Student: What is the target, and where does the binder sit on it?

Tutor: It is a bacterial protein with a flavodoxin-like domain. The site combines a helical stretch rich in hydrophobic and basic side chains, neighboring loops, and part of another helix.

Student: Here is the target sequence: MKKPLIVYYSLEGFTRYVAKNIAKKIGADLLEIHPKKEIKAGFMKYLRGGKQVMMKETPELEPYQIDLTNHDIIYIGTPVWAFTFTPAIRSFLKHTHLKSKKIVLFCTHEGGPKKTLDNLEEILLGNTILFKKDFNRRLLEKNEKKLDEEINTILP

And here is the starting design, a 74-residue minibinder: MSEEQRRINAEYAKALEENRKEALAELSAEGLDEGIKILDLFVAQMKENAGDDEELIAALDEFERVESEALRAQ

Structure prediction before any mutation:
């Protein structure tokens, strides 16, 4: 059985935390995406991140290695910026043409998932979306048991 | 709303004033029309995160008014 892969972007760590907990449960490989030029975490991320989203930026990414032939199931994770997915994930999907894969989409937020998962699904035509799940940082960041329960809803 | 959440929201309200100059510079960089759109998007997202915190919502409304006026005055 081929191992699942989890591709994700995280600025402040919560999406990374969720991704690592999923990987621990399903034995997945992890691939964190890193833009070469990162915005500053903290308060100004809401302004600068929103600007990048609105401009539909596709930032250049730090190099990474991926062999899609090793994975049938791919989890894609992003924080919610300006009501949708992040520019780093846009860049990954632009340069990695996912086709005929089983995909699980997840996002992390403080104020709701909005259109994030639907927008991701729209640009992943040609694949099978198994699950879409949001994780509320305010409820889950310090509640490992609750996080584990919610992860159980998106296991293959 | 929890006490922790009220504290975080109060820090955000303070940060709006402390970062006004940097925010204006960032908003101005794309010109008036885009700056207004970015400002609207920022305020909308922050209000969603604020929930029913009327103090933070009021601070966000004031921030939007002041920054809009500053952008249009340029």
């Amino acid at each position: 059985m081929k191992k699942p892969l989890i591709v994700y972007y995280s600025l402040e760590g919560f999406t990374r935390y969720v991704a690592k907990n999923i990987a621990k449960k399903i034995g997945a490989d992890l691939l964190e995406i890193h833009p070469k030029k990162e915005i500053k975490a903290g308060f100004m991320k809401y302004l600068r991140g929103g600007k990048q989203v609105m401009m539909k930026e596709t930032p250049e990414l730090e190099p990474y290695q991926i062999d899609l032939t090793n994975h049938d199931i791919i989890y894609i994770g992003t924080p919610v910026w300006a009501f949708t997915f992040t520019p780093a994930i846009r860049s990954f999907l632009k340069h990695t043409h996912l086709k005929s894969k089983k995909i699980v989409l997840f996002c992390t937020h403080e104020g709701g998932p909005k259109k994030t998962l639907d927008n991701l699904e729209e640009i992943l035509l040609g694949n099978t979306i198994l699950f879409k799940k949001d994780f509320n940082r305010r409820l889950l960041e310090k509640n490992e048991k609750k996080l584990d329960e919610e992860i159980n809803t998106i296991l293959p | 709303m929890s006490e922790e959440q009220r504290r975080i929201n109060a820090e955000y309200a303070k940060a709006l004033e402390e970062n006004r100059k940097e925010a204006l510079a960032e908003l101005s960089a794309e010109g008036l029309d885009e700056g207004i759109k970015i400002l609207d998007l920022f305020v909308a997202q922050m209000k969603e995160n604020a929930g029913d915190d009327e103090e933070l919502i009021a601070a966000l409304d004031e921030f939007e008014r002041v920054e809009s006026e500053a952008l249009r005055a340029q």

Tutor: Its first two helices face the target. All the structures and changes in binding here are computed, and none is confirmed by measurement.

Student: Each round modifies the reference, meaning the best design so far. What does Q5->Y do to the starting binder?

Tutor: Q5, in helix 1, rests against the target's R138. The substitution is predicted to diminish binding sharply. No reliable bound arrangement emerges, perhaps because an aromatic ring is too bulky beside that arginine.

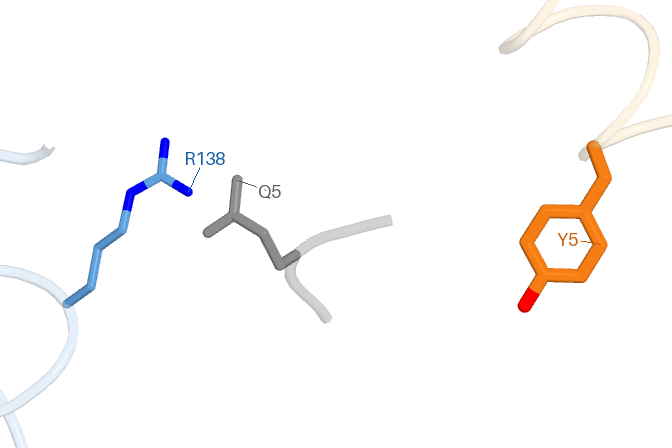
Q5->Y is overlaid on the earlier pose near R138, with the old side chain gray, the new one orange and target residues blue. The close-ups each come from a single predicted structure, whose polar contacts are dashed; the text follows the consensus of the predictions, so the two can differ.

Student: What about E30->D with A44->V?

Tutor: E30, in helix 1, contacts the target's K51 and M55, forming a salt bridge with the lysine. A44, in helix 2, meets the target's F83. The pair is strongly disfavored by the calculation. The binder shifts, D30 pairs with the target's R48 instead, and V44 has no stable contact. Either shorter reach or added bulk could be responsible.

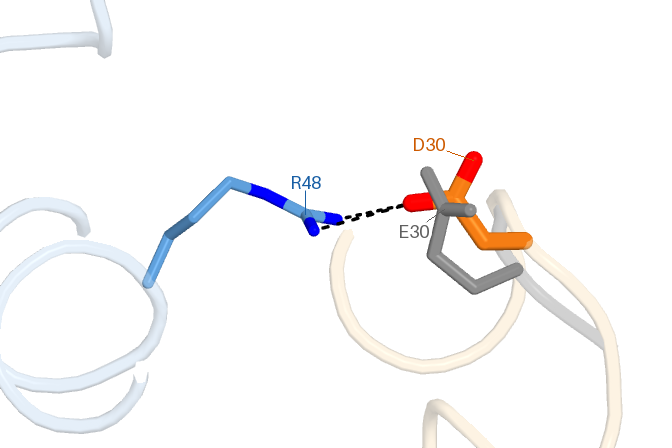
E30->D is shown near the target's R48, with the old binder overlaid on the new pose.

Student: And E22->Q with E34->D?

Tutor: E22, in helix 1, lies against the target's M44 and forms a salt bridge with its R48, while E34, in helix 2, touches its M55. Affinity is expected to fall steeply. Both new residues merely graze the target. Neutralizing one side chain and shortening the other probably loosens the hold on this helix.

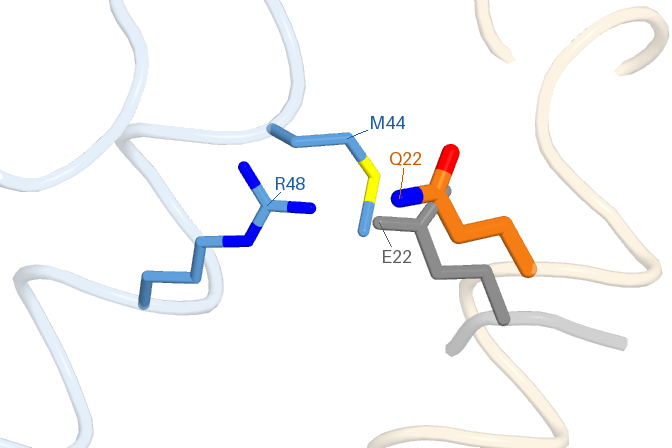
E22->Q is shown with the target's M44 and R48.

Student: How does E34->L with N49->K fare?

Tutor: E34 touches the target's M55. N49, in helix 2, hydrogen-bonds to the backbone of the target's G111 and, through its own backbone, to R138. This combination is predicted to be very damaging, and the binder's placement becomes uncertain. Lysine may spoil those bonds and repel the arginine, but the leucine could also contribute.

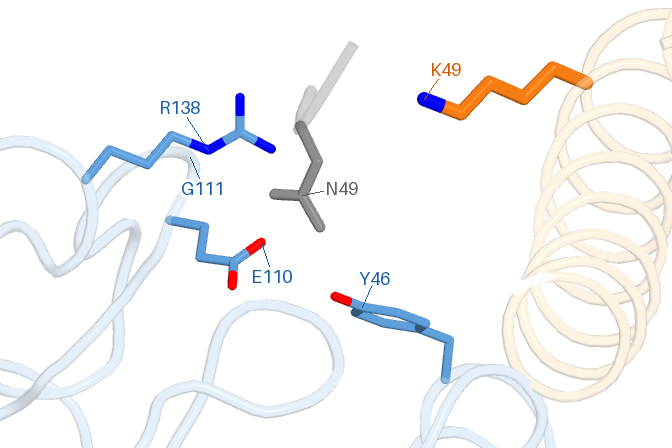
N49->K is overlaid on the earlier pose among the target's Y46, E110, G111 and R138.

Student: What happens with E26->K?

Tutor: E26, in helix 1, lies along the target's L47, R48 and K51, with salt bridges to the latter two. The calculation strongly disfavors it. The binder adopts a different pose, with K26 against the target's G42. Reversing the charge probably turns attraction to the basic patch into repulsion.

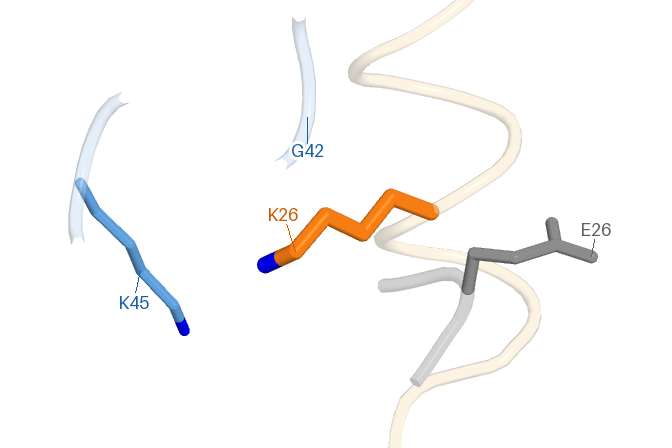
E26->K is shown near the target's G42 and K45, with the old binder overlaid on the new pose.

Student: And N9->Y with A29->M?

Tutor: Both sit in helix 1, where N9 only brushes the target's R138 and A29 its K51. A large reduction in affinity is expected. No dependable complex is modelled, and such faint original contacts do little to explain why.

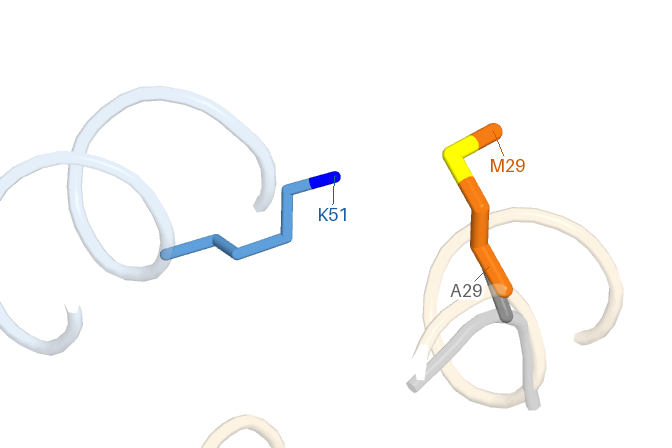
A29->M is shown beside the target's K51.

Student: What does F42->I do?

Tutor: F42, in helix 2, nestles among the target's F43, Y46 and L47. Isoleucine is predicted to diminish binding greatly. It keeps Y46 and L47 but loses F43, and contacts elsewhere rearrange. This hydrophobic cluster seems to need the reach and flat face of a ring.

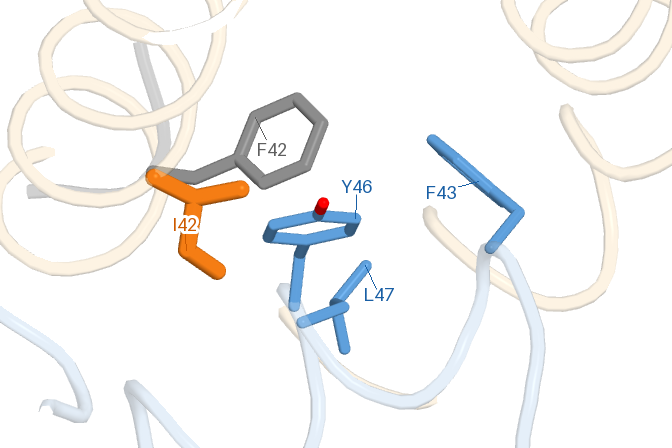
F42->I is shown with the target's F43, Y46 and L47.

Student: What about E30->W with E48->L?

Tutor: E30 contacts the target's K51 and M55, and E48, in helix 2, its F83 and K114. Each forms a salt bridge with its lysine. Together the substitutions are predicted to boost binding, so this becomes the reference. W30 lies across the target's L47, R48 and K51, while L48 meets F83, G111 and K114. Covering nonpolar surface, including the stems of basic side chains, may outweigh the lost salt bridges, though neither substitution can be credited alone.

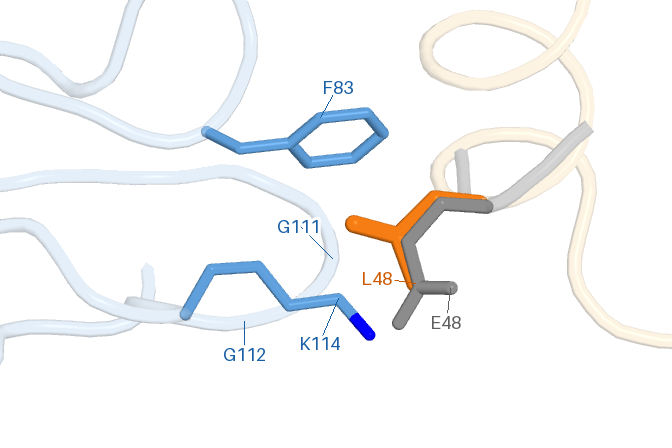
E48->L is shown with the target's F83, G111, G112 and K114.

Student: From that reference, what comes of A15->M with W30->K?

Tutor: A15, in helix 1, touches the target's F43, and W30 covers its L47, R48 and K51. The pair is predicted to be severely damaging. No trustworthy pose remains. Lysine puts positive charge by a basic patch, and methionine might crowd F43.

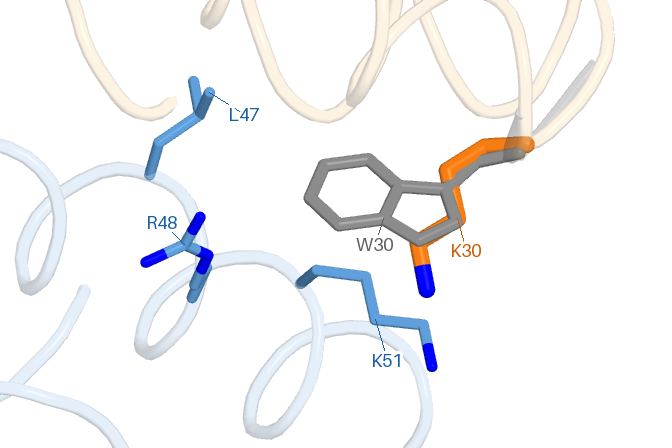
W30->K is overlaid on the earlier pose by the target's L47, R48 and K51.

Student: And N19->L?

Tutor: N19, in helix 1, leans on the target's F43. Leucine is expected to reduce affinity markedly. Yet it reaches both F43 and M44 of the target, and helix 2 gains contacts too, so the contacts don't explain the result.

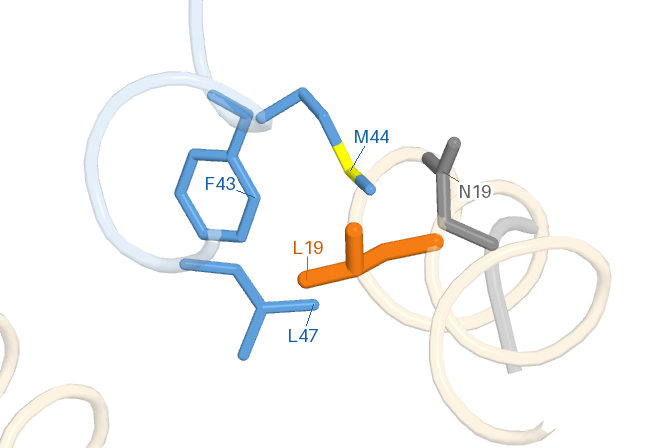
N19->L is shown with the target's F43, M44 and L47.

Student: How about L27->K with L41->I?

Tutor: L27, in helix 1, meets the target's L47, and L41, in helix 2, fits against its G50, A82 and F83. The calculation weighs heavily against this pair. The binder sits differently, and neither new residue keeps a lasting contact. A charge in a greasy spot, or branching nearer the backbone, may upset the fit.

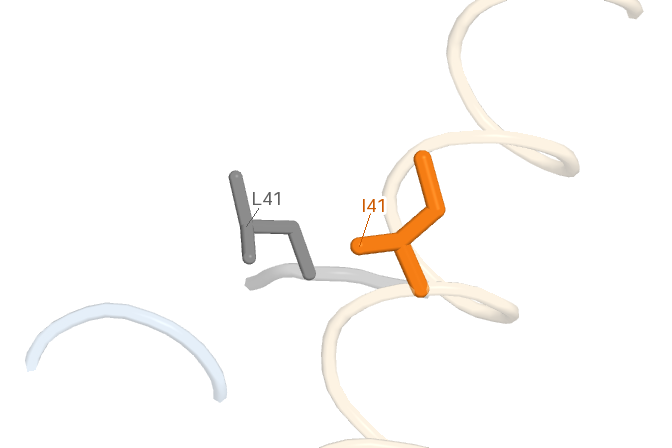
L41->I is shown with the old binder overlaid on the new pose and no target residue near enough to draw.

Student: What follows from E26->G with E34->Q?

Tutor: In this reference, E26 forms a salt bridge with the target's R48, and E34 touches its M54 and M55. Predicted binding drops sharply, with no well-defined complex. Two negative charges disappear opposite a basic surface, and glycine may also weaken the helix.

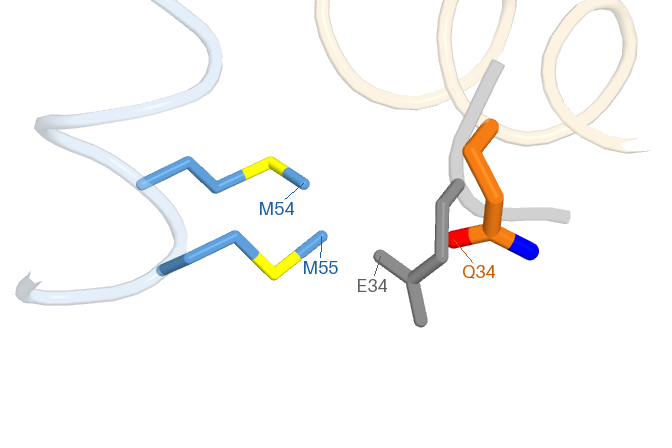
E34->Q is overlaid on the earlier pose by the target's M54 and M55.

Student: And W30->K with E34->K?

Tutor: W30 spans the target's L47, R48 and K51, and E34 adjoins its M54 and M55. These substitutions are strongly disfavored by the calculation. The binder finds no convincing position, plausibly because it loses a broad ring and brings two lysines toward positive charge.

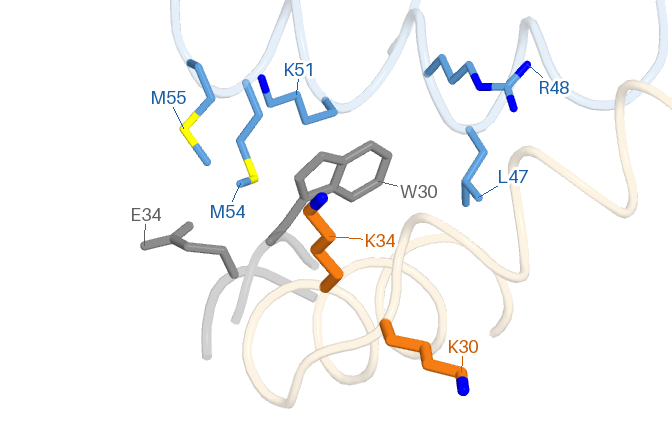
W30->K and E34->K are overlaid on the earlier pose by the target's L47, R48, K51, M54 and M55.

Student: What about E26->M with F42->L?

Tutor: E26 pairs with the target's R48, and F42 sits among its F43, Y46 and L47. The change is predicted to be highly damaging, leaving the docking unresolved. Losing the acid and losing the ring each echo an earlier single substitution, so both may matter.

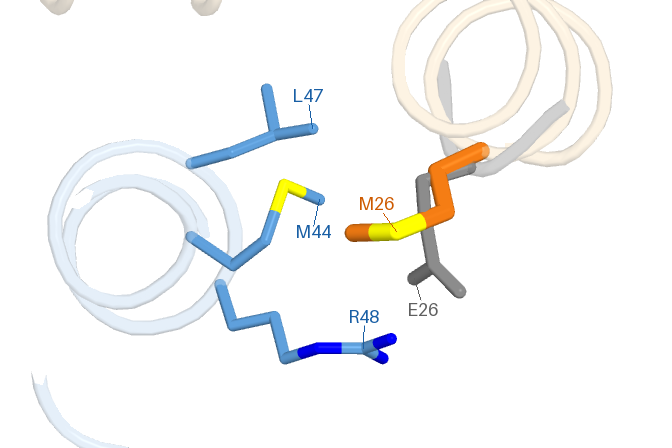
E26->M is shown with the target's M44, L47 and R48.

Student: And N19->P with M46->Q?

Tutor: N19 touches the target's F43, and M46, in helix 2, its Y46. Affinity is expected to be much reduced. The modelled placement is unreliable. Proline tends to break helices, and glutamine makes a hydrophobic contact more polar, so either could be the cause.

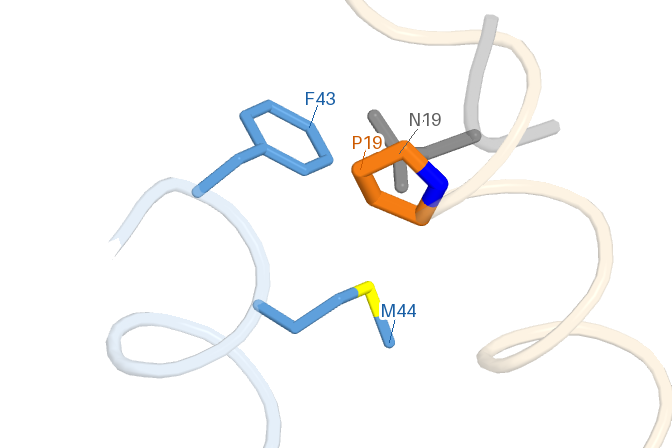
N19->P is overlaid on the earlier pose near the target's F43 and M44.

Student: What does A15->G with L48->Y do?

Tutor: A15 contacts the target's F43, and L48 its F83, G111 and K114. The pair is predicted to be advantageous and becomes the reference. G15 hardly reaches F43, while Y48 keeps the leucine's partners and adds the target's G112. The binder's I8 now meets the target's R138, and its N19 and A23 meet M44. A flat ring may suit the glycine loop, and trimming position 15 may let helix 1 settle, but their shares are unknown.

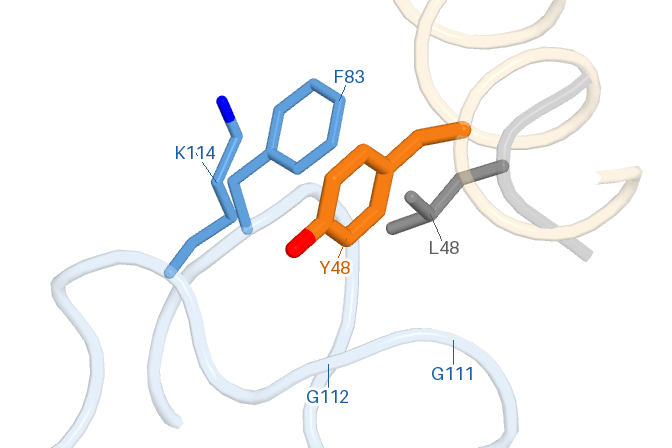
L48->Y is shown with the target's F83, G111, G112 and K114.

Student: Building on that, what about Q5->S?

Tutor: Q5 now lies against the target's R138 and hydrogen-bonds to it. Serine is expected to enhance affinity, and this variant takes over as the reference. S5 keeps a hydrogen bond to R138 and adds one through its backbone. A small polar residue may let the arginine approach the helix, which also fits the predicted loss with tyrosine.

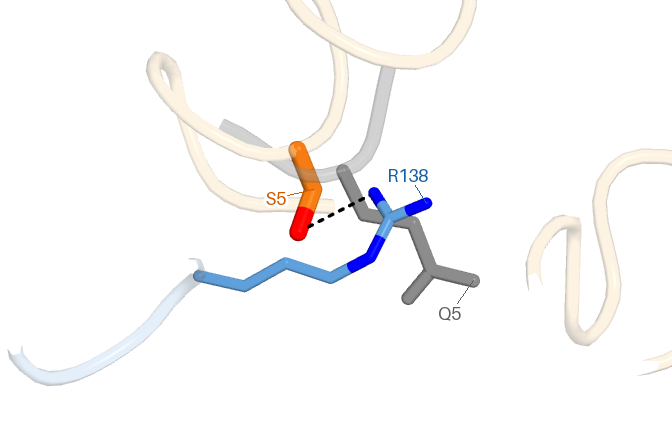
Q5->S is shown with the target's R138.

Student: And N19->G?

Tutor: N19 here contacts the target's F43 and M44. Glycine is predicted to diminish binding, so the reference stands. G19 only skims both residues, and the binder's N49 loses its hydrogen bond to the target's G111. Since leucine is also disfavored, asparagine may offer a particular balance of size and polarity.

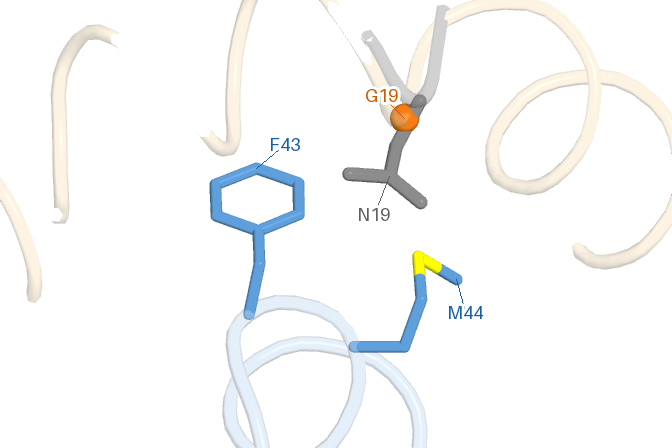
N19->G is shown with the target's F43 and M44.

Student: Which design is best overall?

Tutor: The one carrying Q5->S, A15->G, E30->W and E48->Y, the last by way of leucine. It is predicted to bind far better than the start, with a confidently modelled interface.

Its sequence is: MSEESRRINAEYAKGLEENRKEALAELSAWGLDEGIKILDLFVAQMKYNAGDDEELIAALDEFERVESEALRAQ

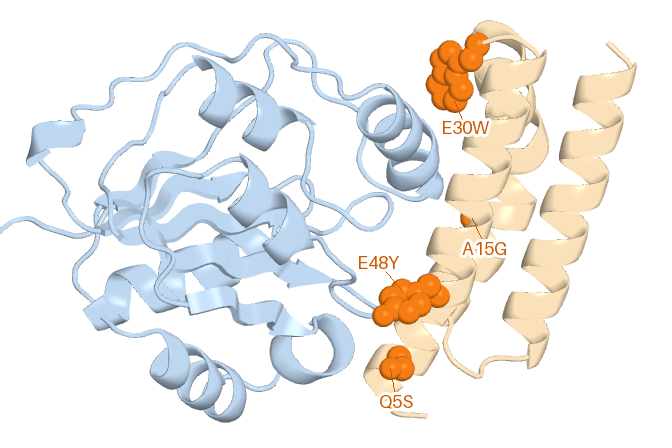
The final complex shows the target in pale blue and the binder in pale orange, with side chains that differ from the start as orange spheres.

Student: So what does this target want from a binder?

Tutor: The predictions favor a hydrophobic center, with the binder's F42 against the target's F43, Y46 and L47, supported by L27, L41 and M46. They favor broad rings on either side: W30 over the target's L47, R48 and K51, and Y48 over its F83 and glycine loop, although both arise in paired substitutions.

Around that center, they favor acidic E22 and E26 facing the target's R48, small polar S5 by its R138, asparagine at binder position 19, and N49 hydrogen-bonded to the target's G111 and R138. They disfavor positive charge opposite the basic patch, an aliphatic replacement for F42, a bulky ring at position 5, and leucine or glycine at position 19.